Mutations in a minibinder designed against a NusB/RsmB/TIM44 domain

The target is a NusB/RsmB/TIM44 domain-containing protein from the Terrabacteria group.

Target sequence: MEDELDLNENEELSRNQLQKIAMTSIYDVLTYIDMKEKVDVESIVSSLCETPYSDCDYFVKATTIMAIKEYDKAIELFNANMRKWTFSRLNRVEQAILLLSYVHFFYVDPKVDKGIVIDIAIKLAKTYLEEKDYKFVNAILDKVLNRESE

Starting binder sequence: MRRKLSNEELRELLEEAVEAIKEAKERGDEEELDEALERLQEIGIHIVLIQPSKEGVKLHDEAVEKVASL

Backbone model:
């Protein structure tokens, strides 16, 4: 019992740190895209993980790669579900959280529960966003993260 | 842990990084540009991961927009 609780708590702390690193990696990608500069995934990820790229955590590598690959599709989907806003007008941390959630749910862990992804996104968002904004993140992800048509 | 950076210090570092990027682009020096981009990236990592703050994120967004408009 206590060993299971300790193990689960340690796993959650590790997952939370990896989520922050993955979000920051995507944030860096977005800055290079916006500046119209070359995106060097290996350099970005290895710098954040503080290890050679091959040793970096798979989740960080996979979400970063998929964020680049699926960037246009993700933005198109988000824009279709944002009546009064556009994705490009969100602050960049908000963009990074949305893009991380999208690739996590649809590509990197296609069986993950939508509620888990949303909980992760809100936890990240509370660090950087005011209440109105992280409630918007919750609403848009609830609307977008659905696989029922497959 | 290194000392915390004030918003004024962050603003100064960001301004210096943007200017370095602008100068590297004007010279067409790719190595200088890569170094200047790394400086801006390192400030961004600090603001997002190490010392997160809502004001810092706004300052970094503004710096990136300035570079994008070059």
């Amino acid at each position: 019992m206590e060993d299971e609780l300790d193990l689960n708590e340690n796993e959650e702390l590790s997952r939370n740190q990896l989520q922050k690193i993955a979000m920051t990696s995507i944030y860096d990608v977005l800055t290079y895209i916006d500046m119209k500069e070359k995106v060097d995934v290996e350099s970005i990820v290895s710098s954040l993980c503080e290890t050679p790229y091959s040793d970096c955590d798979y989740f960080v590598k996979a979400t970063t790669i998929m964020a680049i690959k699926e960037y246009d599709k993700a933005i198109e989907l988000f824009n279709a579900n944002m009546r009064k806003w556009t994705f490009s007008r969100l602050n960049r941390v908000e963009q990074a959280i949305l893009l991380l959630s999208y690739v996590h749910f649809f590509y990197v862990d296609p069986k993950v529960d939508k509620g888990i992804v949303i909980d992760i996104a809100i936890k990240l968002a509370k660090t950087y966003l005011e209440e109105k904004d992280y409630k918007f993140v919750n609403a848009i992800l609830d609307k977008v993260l659905n696989r029922e048509s497959e | 842990m290194r000392r915390k950076l004030s918003n004024e210090e962050l603003r100064e570092l960001l301004e210096e990084a943007v200017e370095a990027i602008k100068e590297a682009k004007e010279r067409g020096d790719e190595e200088e540009l890569d170094e200047a981009l790394e400086r801006l990236q390192e400030i961004g990592i600090h603001i997002v991961l190490i010392q997160p703050s809502k004001e810092g994120v706004k300052l970094h967004d503004e710096a990136v927009e300035k570079v994008a408009s070059l």

Every structure and every effect on binding described here is a computed prediction rather than a measurement.

Step 1 makes Q41R in the binder's second helix, a predicted gain that becomes the incumbent. The glutamine hydrogen-bonds to target D28 and Y32. Arginine still lies against both, but forms a salt bridge with D28 and reaches target S47 with a hydrogen bond. A long, positive side chain appears to suit this acidic, hydroxyl-rich patch.

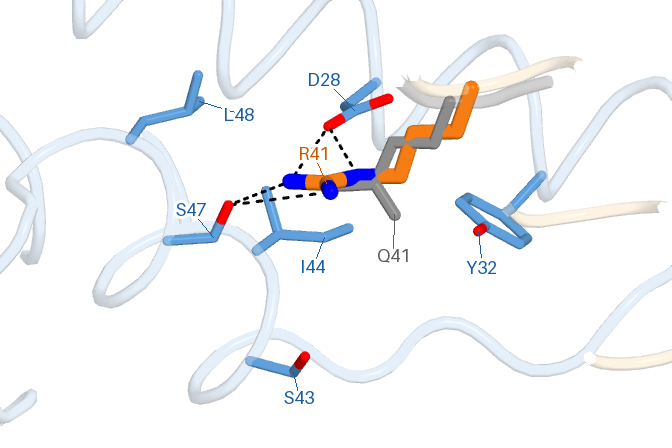
Q41R near target D28, Y32 and S47, with the old side chain gray, the new one orange and target residues blue. These views use one predicted model apiece and draw its polar contacts as dashes; the text counts only contacts that most of the models share.

Step 2 tries R41Q/H60S. Predicted affinity falls sharply, and the pair is dropped. The variant cannot be placed reliably on the target. Since the starting design docks with Q41, suspicion falls on H60S in the third helix: serine is probably too short to replace a histidine that both rests against and hydrogen-bonds to target Y27.

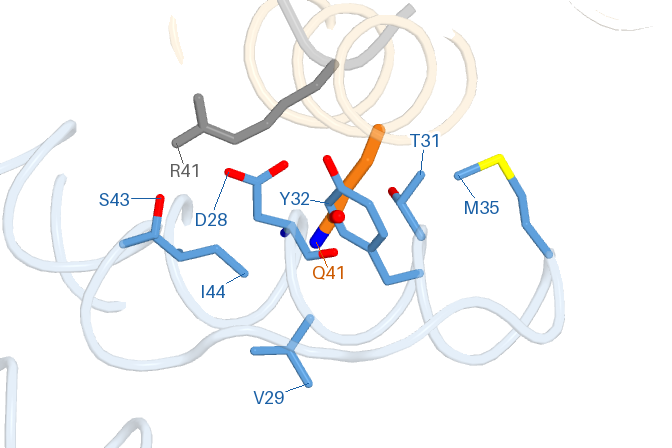
R41Q, with the variant laid onto the earlier design's pose, near target D28, Y32 and M35.

Step 3 introduces L33K/D61Q, which is expected to help and is carried forward. In the second helix, L33 only grazes target E37, whereas K33 forms a salt bridge with it, replacing one from binder K25. In the third helix, Q61 gives up the aspartate's salt bridge with target R92, keeps the hydrogen bond to that residue's backbone and adds one to the backbone of target L90. Either mutation could supply the gain.

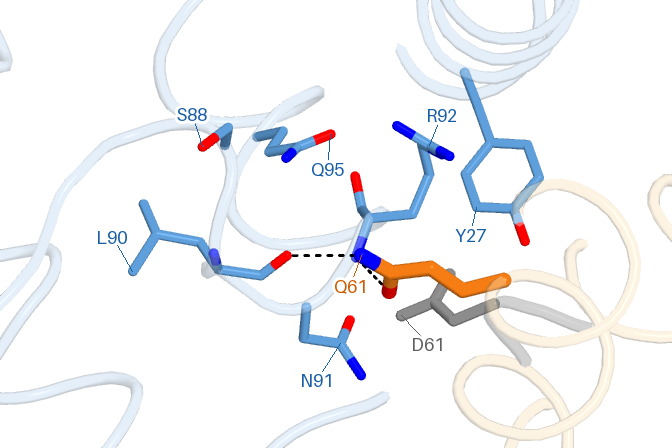
D61Q beside target L90, N91 and R92.

In step 4, R41H/L49T leaves predicted affinity about level, and the incumbent stays. H41 hydrogen-bonds to target D28 but loses the salt bridge and the contacts with Y32 and S47. T49, at the end of the second helix, largely withdraws from target K20 and T24. Binder I45 and H60 pick up contacts with target D28 and T31, respectively, which may compensate.

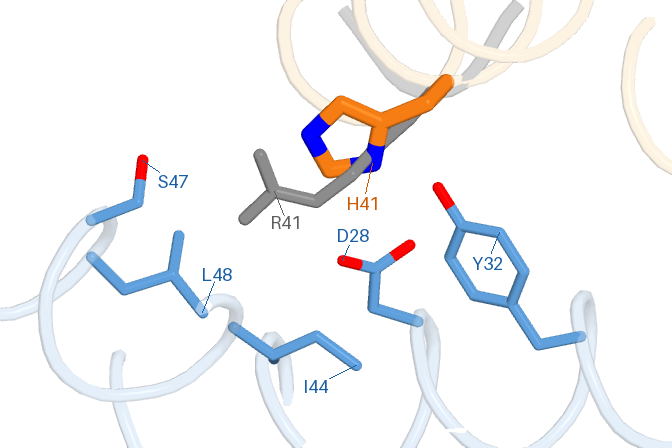
R41H near target D28, Y32 and S47.

Step 5 tests K25D/L40I, a predicted loss that is not kept. Binder K25, in the first helix, only brushes target E37, and D25 makes no lasting contact. In the second helix, I40 reaches target M35 less well than leucine does. The salt bridge from binder K33 to E37 also disappears. Added negative charge near E37 or the poorer fit of isoleucine could be responsible.

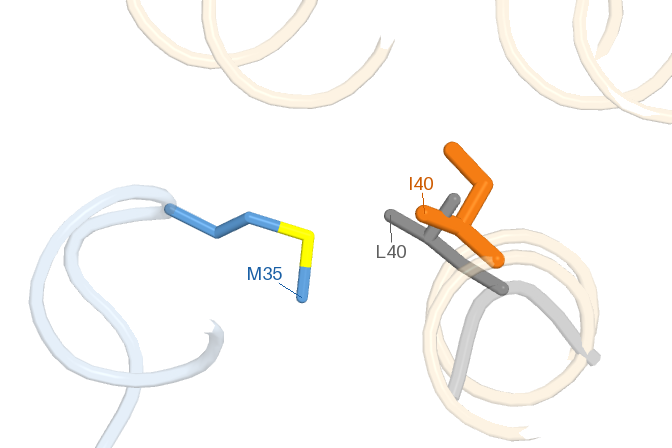
L40I beside target M35.

Step 6 pairs K54M/V57E in the third helix. The predicted loss is large, and the incumbent stands. M54 touches target E130 but lacks the lysine's salt bridges to E130 and D133. V57 nestles among target Y27, N91, R92 and V93, while E57 keeps only Y27, to which it hydrogen-bonds. Binder V48 also loses its backbone hydrogen bond to target Y128. A carboxylate in this partly nonpolar site is plausibly costly, though the two mutations are not separated.

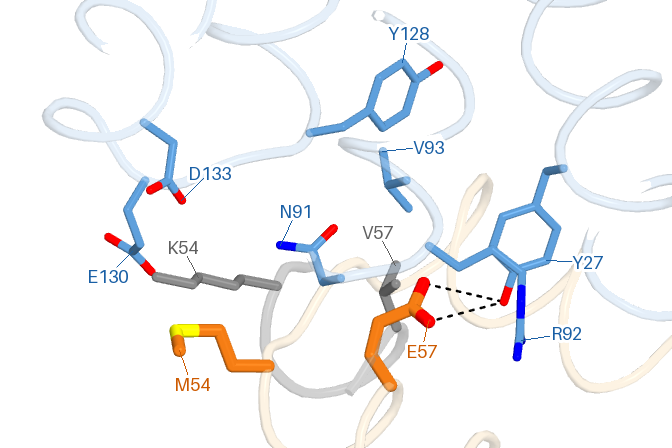
V57E and K54M among target Y27, V93, Y128, E130 and D133.

With D34R/Q61D in step 7, predicted affinity falls, so neither is retained. Binder position 34, in the second helix, has no stable target contact with either side chain. D61 restores the salt bridge with target R92 but loses the hydrogen bond to the L90 backbone. The charge pair offers no evident advantage, although an indirect effect of R34 cannot be excluded.

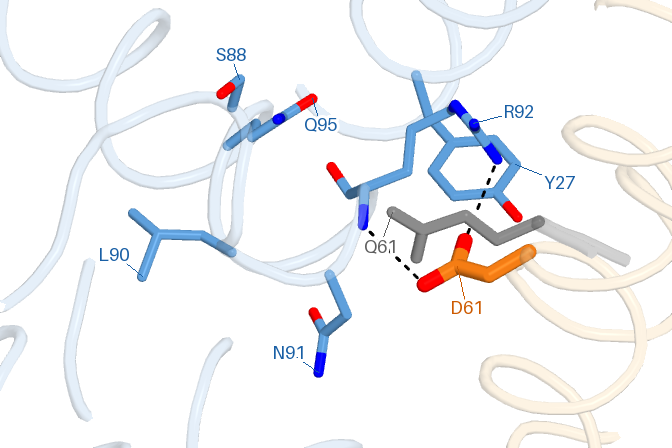
Q61D beside target L90, N91 and R92.

Step 8 makes V48L alone, with essentially no predicted change, and valine is kept. Near the end of the second helix, both side chains lie against target T24, Y27 and Y128, and the backbone hydrogen bond to Y128 persists. The site seems to accept a larger hydrophobic residue without rewarding it.

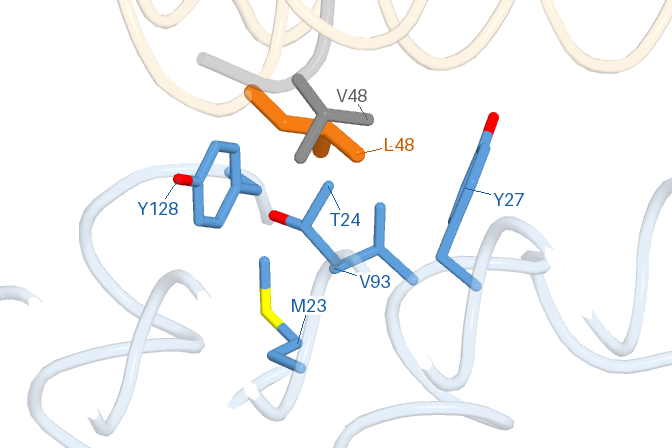
V48L among target T24, Y27 and Y128.

Step 9 combines K54Y/H60M, which is expected to hurt badly and is discarded. Y54 leans on target E130 without the lysine's salt bridges. M60 loses the hydrogen bond to target Y27 and makes only glancing contact with Y27 and T31. As in step 2, a large predicted loss accompanies removal of H60, which suggests that its polar ring matters, though K54Y may contribute.

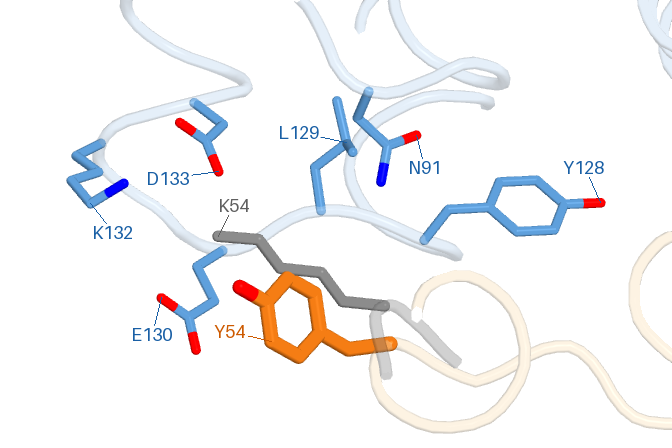
K54Y near target Y128, E130 and D133.

Step 10, V48F/V67L, is predicted to be roughly neutral and is not adopted. F48 keeps the valine's contacts and extends to target M23 and V93. L67, late in the third helix, meets target M35 just as valine does. Binder R41 meanwhile loses its salt bridge with target D28, which may offset the phenylalanine's wider coverage.

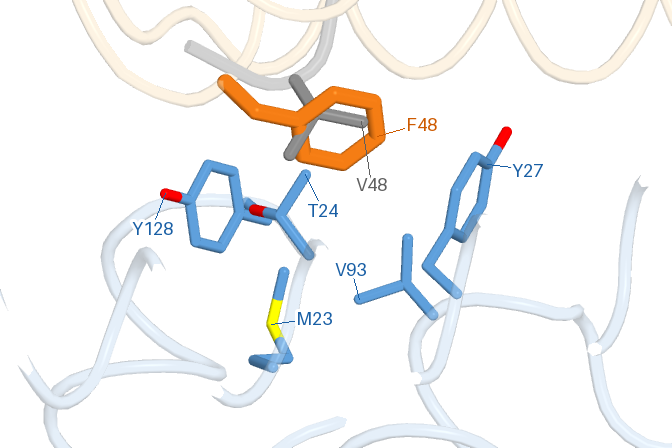
V48F among target M23, T24, Y27, V93 and Y128.

Step 11 brings I45N/K54M. Predicted affinity rises, and this variant becomes the incumbent. N45, in the second helix, touches target L48 as isoleucine did. M54 exchanges the salt bridges to target E130 and D133 for packing against N91 and Y128. Binder R41 now hydrogen-bonds to target Y32 and S43, giving up its D28 salt bridge and S47 bond, and binder Q61 loses its bond to target L90. These trades do not clearly explain the gain, but the presence of K54M here points to V57E as the main liability in step 6.

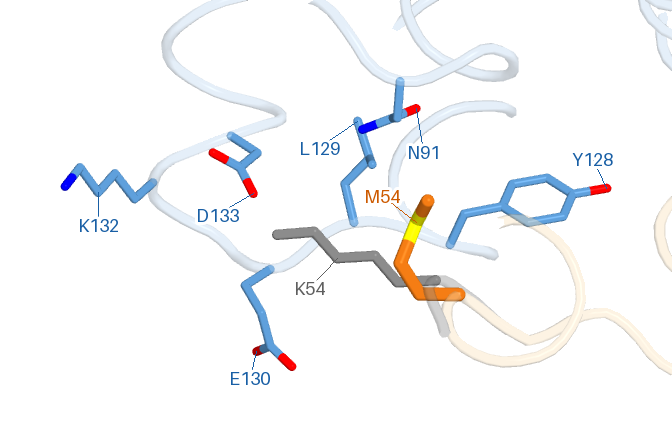
K54M near target N91, Y128, E130 and D133.

In step 12, V48L/M54K makes little predicted difference, and the incumbent holds. Binder L48 adds contact with target M23, and K54 lies along target Y128, L129 and E130. Because V48L was neutral alone, the easy return to lysine suggests that I45N contributed more than K54M to the preceding gain.

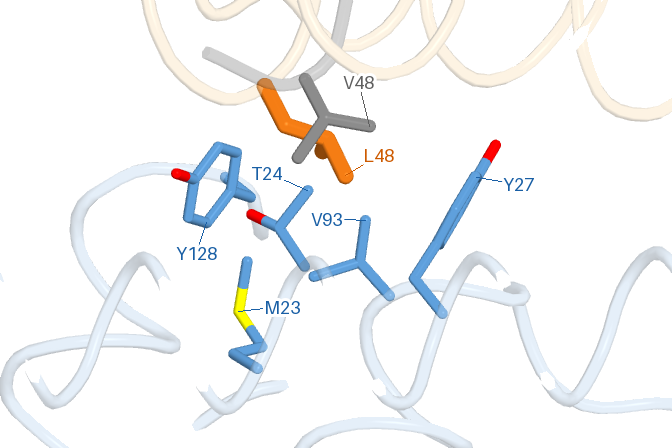
V48L among target M23, T24, Y27 and Y128.

Step 13 applies Q61N, which is expected neither to help nor to hurt, so glutamine stays. Q61 hydrogen-bonds to the backbone of target R92, and the shorter asparagine also finds a hydrogen bond to that residue. Either amide appears adequate beside this part of the target.

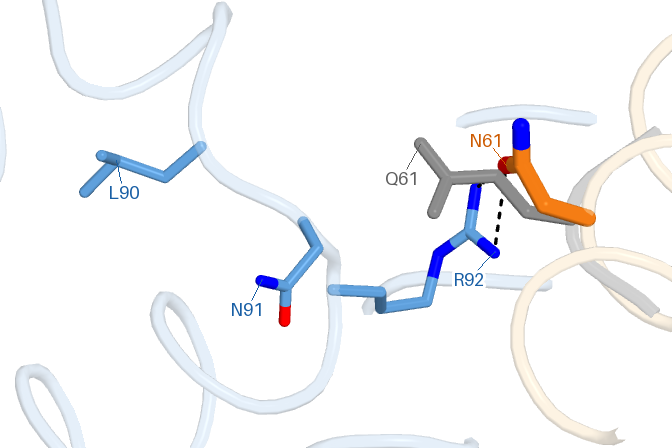
Q61N beside target L90, N91 and R92.

For E38F/V57Q in step 14, predicted affinity is about unchanged, and the pair is set aside. Binder position 38, in the second helix, only skims target Y32 and a nearby serine with either residue. Q57 preserves contact with target V93 and hydrogen-bonds to N91 and the Y128 backbone, while binder V48 loses its own bond to Y128. Tolerance of glutamine suggests that the trouble with E57 was charge rather than size or polarity.

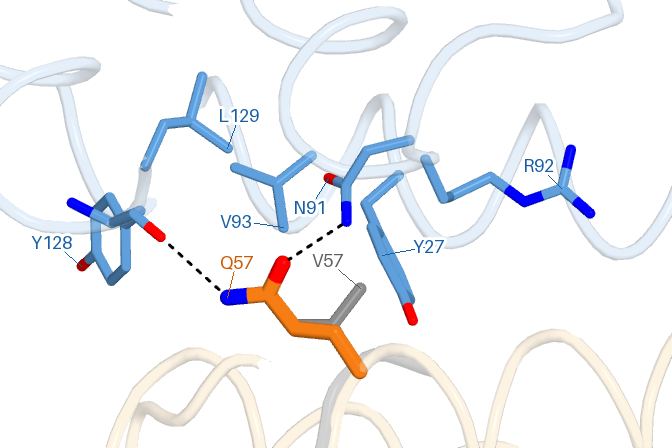
V57Q among target N91, V93 and Y128.

Step 15 tries V57F/Q61E and yields no clear predicted gain or loss, leaving the incumbent in place. F57 touches target Y128 as well as V93. E61 keeps the hydrogen bond to the target R92 backbone and lies against N91 and R92. Binder P52 and M54 lose contact with target T127 and N91, respectively. Glutamate's acceptance at 61 argues against negative charge there as the sole cause of the predicted loss in step 7.

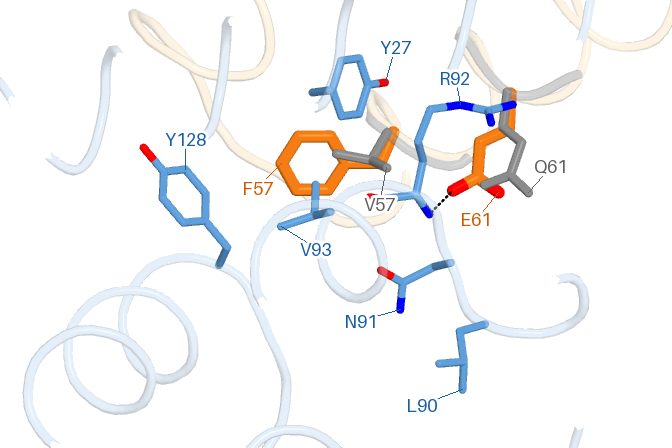
V57F and Q61E near target N91, R92, V93 and Y128.

Step 16 makes L49A, with predicted affinity holding steady, and leucine is retained. Alanine gives up packing against target K20 and T24, while a backbone hydrogen bond to K20 appears. Together with L49T in step 4, this suggests that the leucine side chain contributes little.

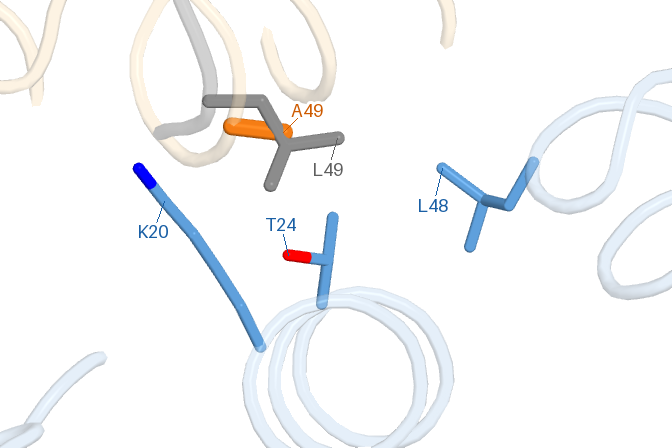
L49A near target K20 and T24.

Step 17 introduces E38D/V67D, which is expected to hurt and is rejected. D38 remains at the fringe of target Y32. D67 still touches target M35, but sets a carboxylate against a nonpolar side chain that valine or leucine matches better. That mismatch is a plausible cause, although aspartate also tends to destabilize helices at either position.

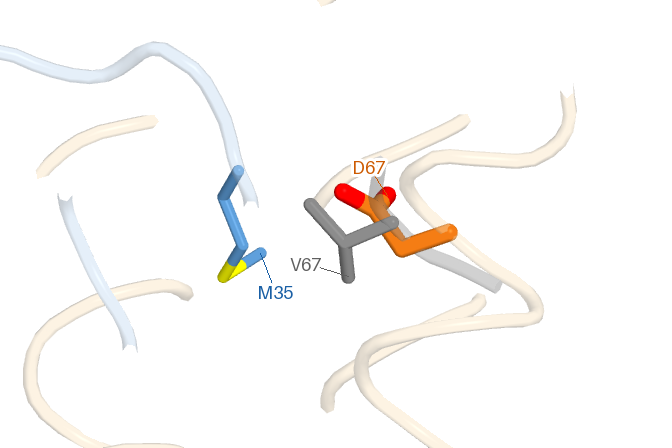
V67D beside target M35.

In step 18, L37V/V48L leaves predicted affinity much as it was, and the incumbent remains. Binder L37, in the second helix, spans target Y32, M35 and E37, and the shorter valine no longer reaches M35. Binder L48 again adds target M23. With V48L neutral on its own, the lost M35 contact appears affordable.

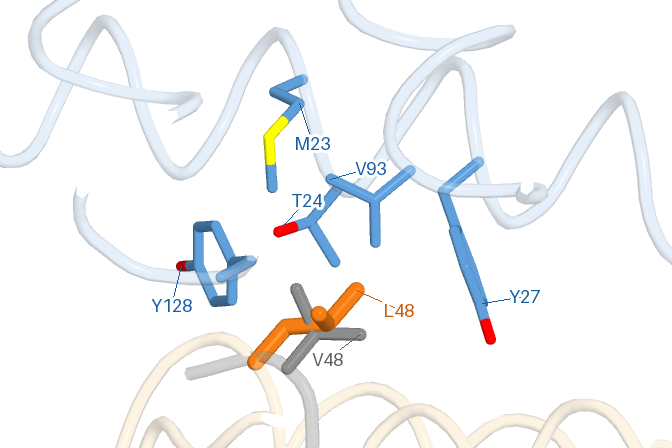
V48L among target M23, T24, Y27 and Y128.

Step 19 tests E38D/M54K, a predicted tie that is not carried forward. D38 stays marginal beside target Y32, and K54 trades packing against target N91 and Y128 for salt bridges with E130 and D133. The two arrangements seem comparable. Tolerance of E38D here also implicates V67D in step 17.

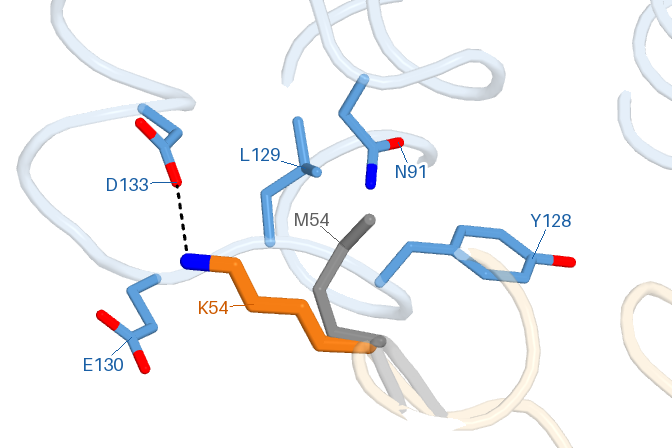
M54K near target N91, Y128, E130 and D133.

The best design is the incumbent from step 11, carrying L33K/Q41R/I45N/K54M/D61Q. It has a confidently modelled interface and a large predicted gain over the start.

Final binder sequence: MRRKLSNEELRELLEEAVEAIKEAKERGDEEEKDEALERLREIGNHIVLIQPSMEGVKLHQEAVEKVASL

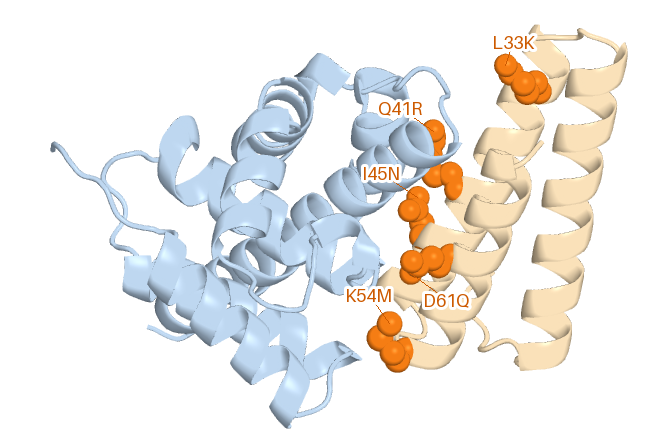
The final complex, with the target pale blue, the binder pale orange and side chains that differ from the start as orange spheres.

The predictions favor a binder that covers target Y27, Y128 and M35 with well-fitting side chains and meets the neighboring acidic residues with positive charge. In the second helix, this means arginine at 41 near target D28 and Y32, the only gain shown by a single mutation. Lysine at 33 facing target E37 and asparagine at 45 are also favored, though each arrived with a partner. Binder position 48 takes valine, leucine or phenylalanine against target T24, Y27 and Y128, and binder P52 continues the contact with Y128. In the third helix, the predictions favor histidine at 60 against target Y27, an uncharged residue at 57 beside target V93, and glutamine, asparagine or glutamate at 61 to hydrogen-bond with target R92. Binder L37, L40, V64 and V67 surround target M35, which appears to suit nonpolar neighbors. Positions 38 and 49 are permissive, and 54 accepts lysine or methionine.

The predictions argue most strongly against replacing binder H60 or placing glutamate at 57, and more moderately against aspartate at 67 and the pairs K25D/L40I and D34R/Q61D, with all of these cautions inferred from double mutations. Extra bulk or an additional salt bridge does not by itself ensure a predicted gain.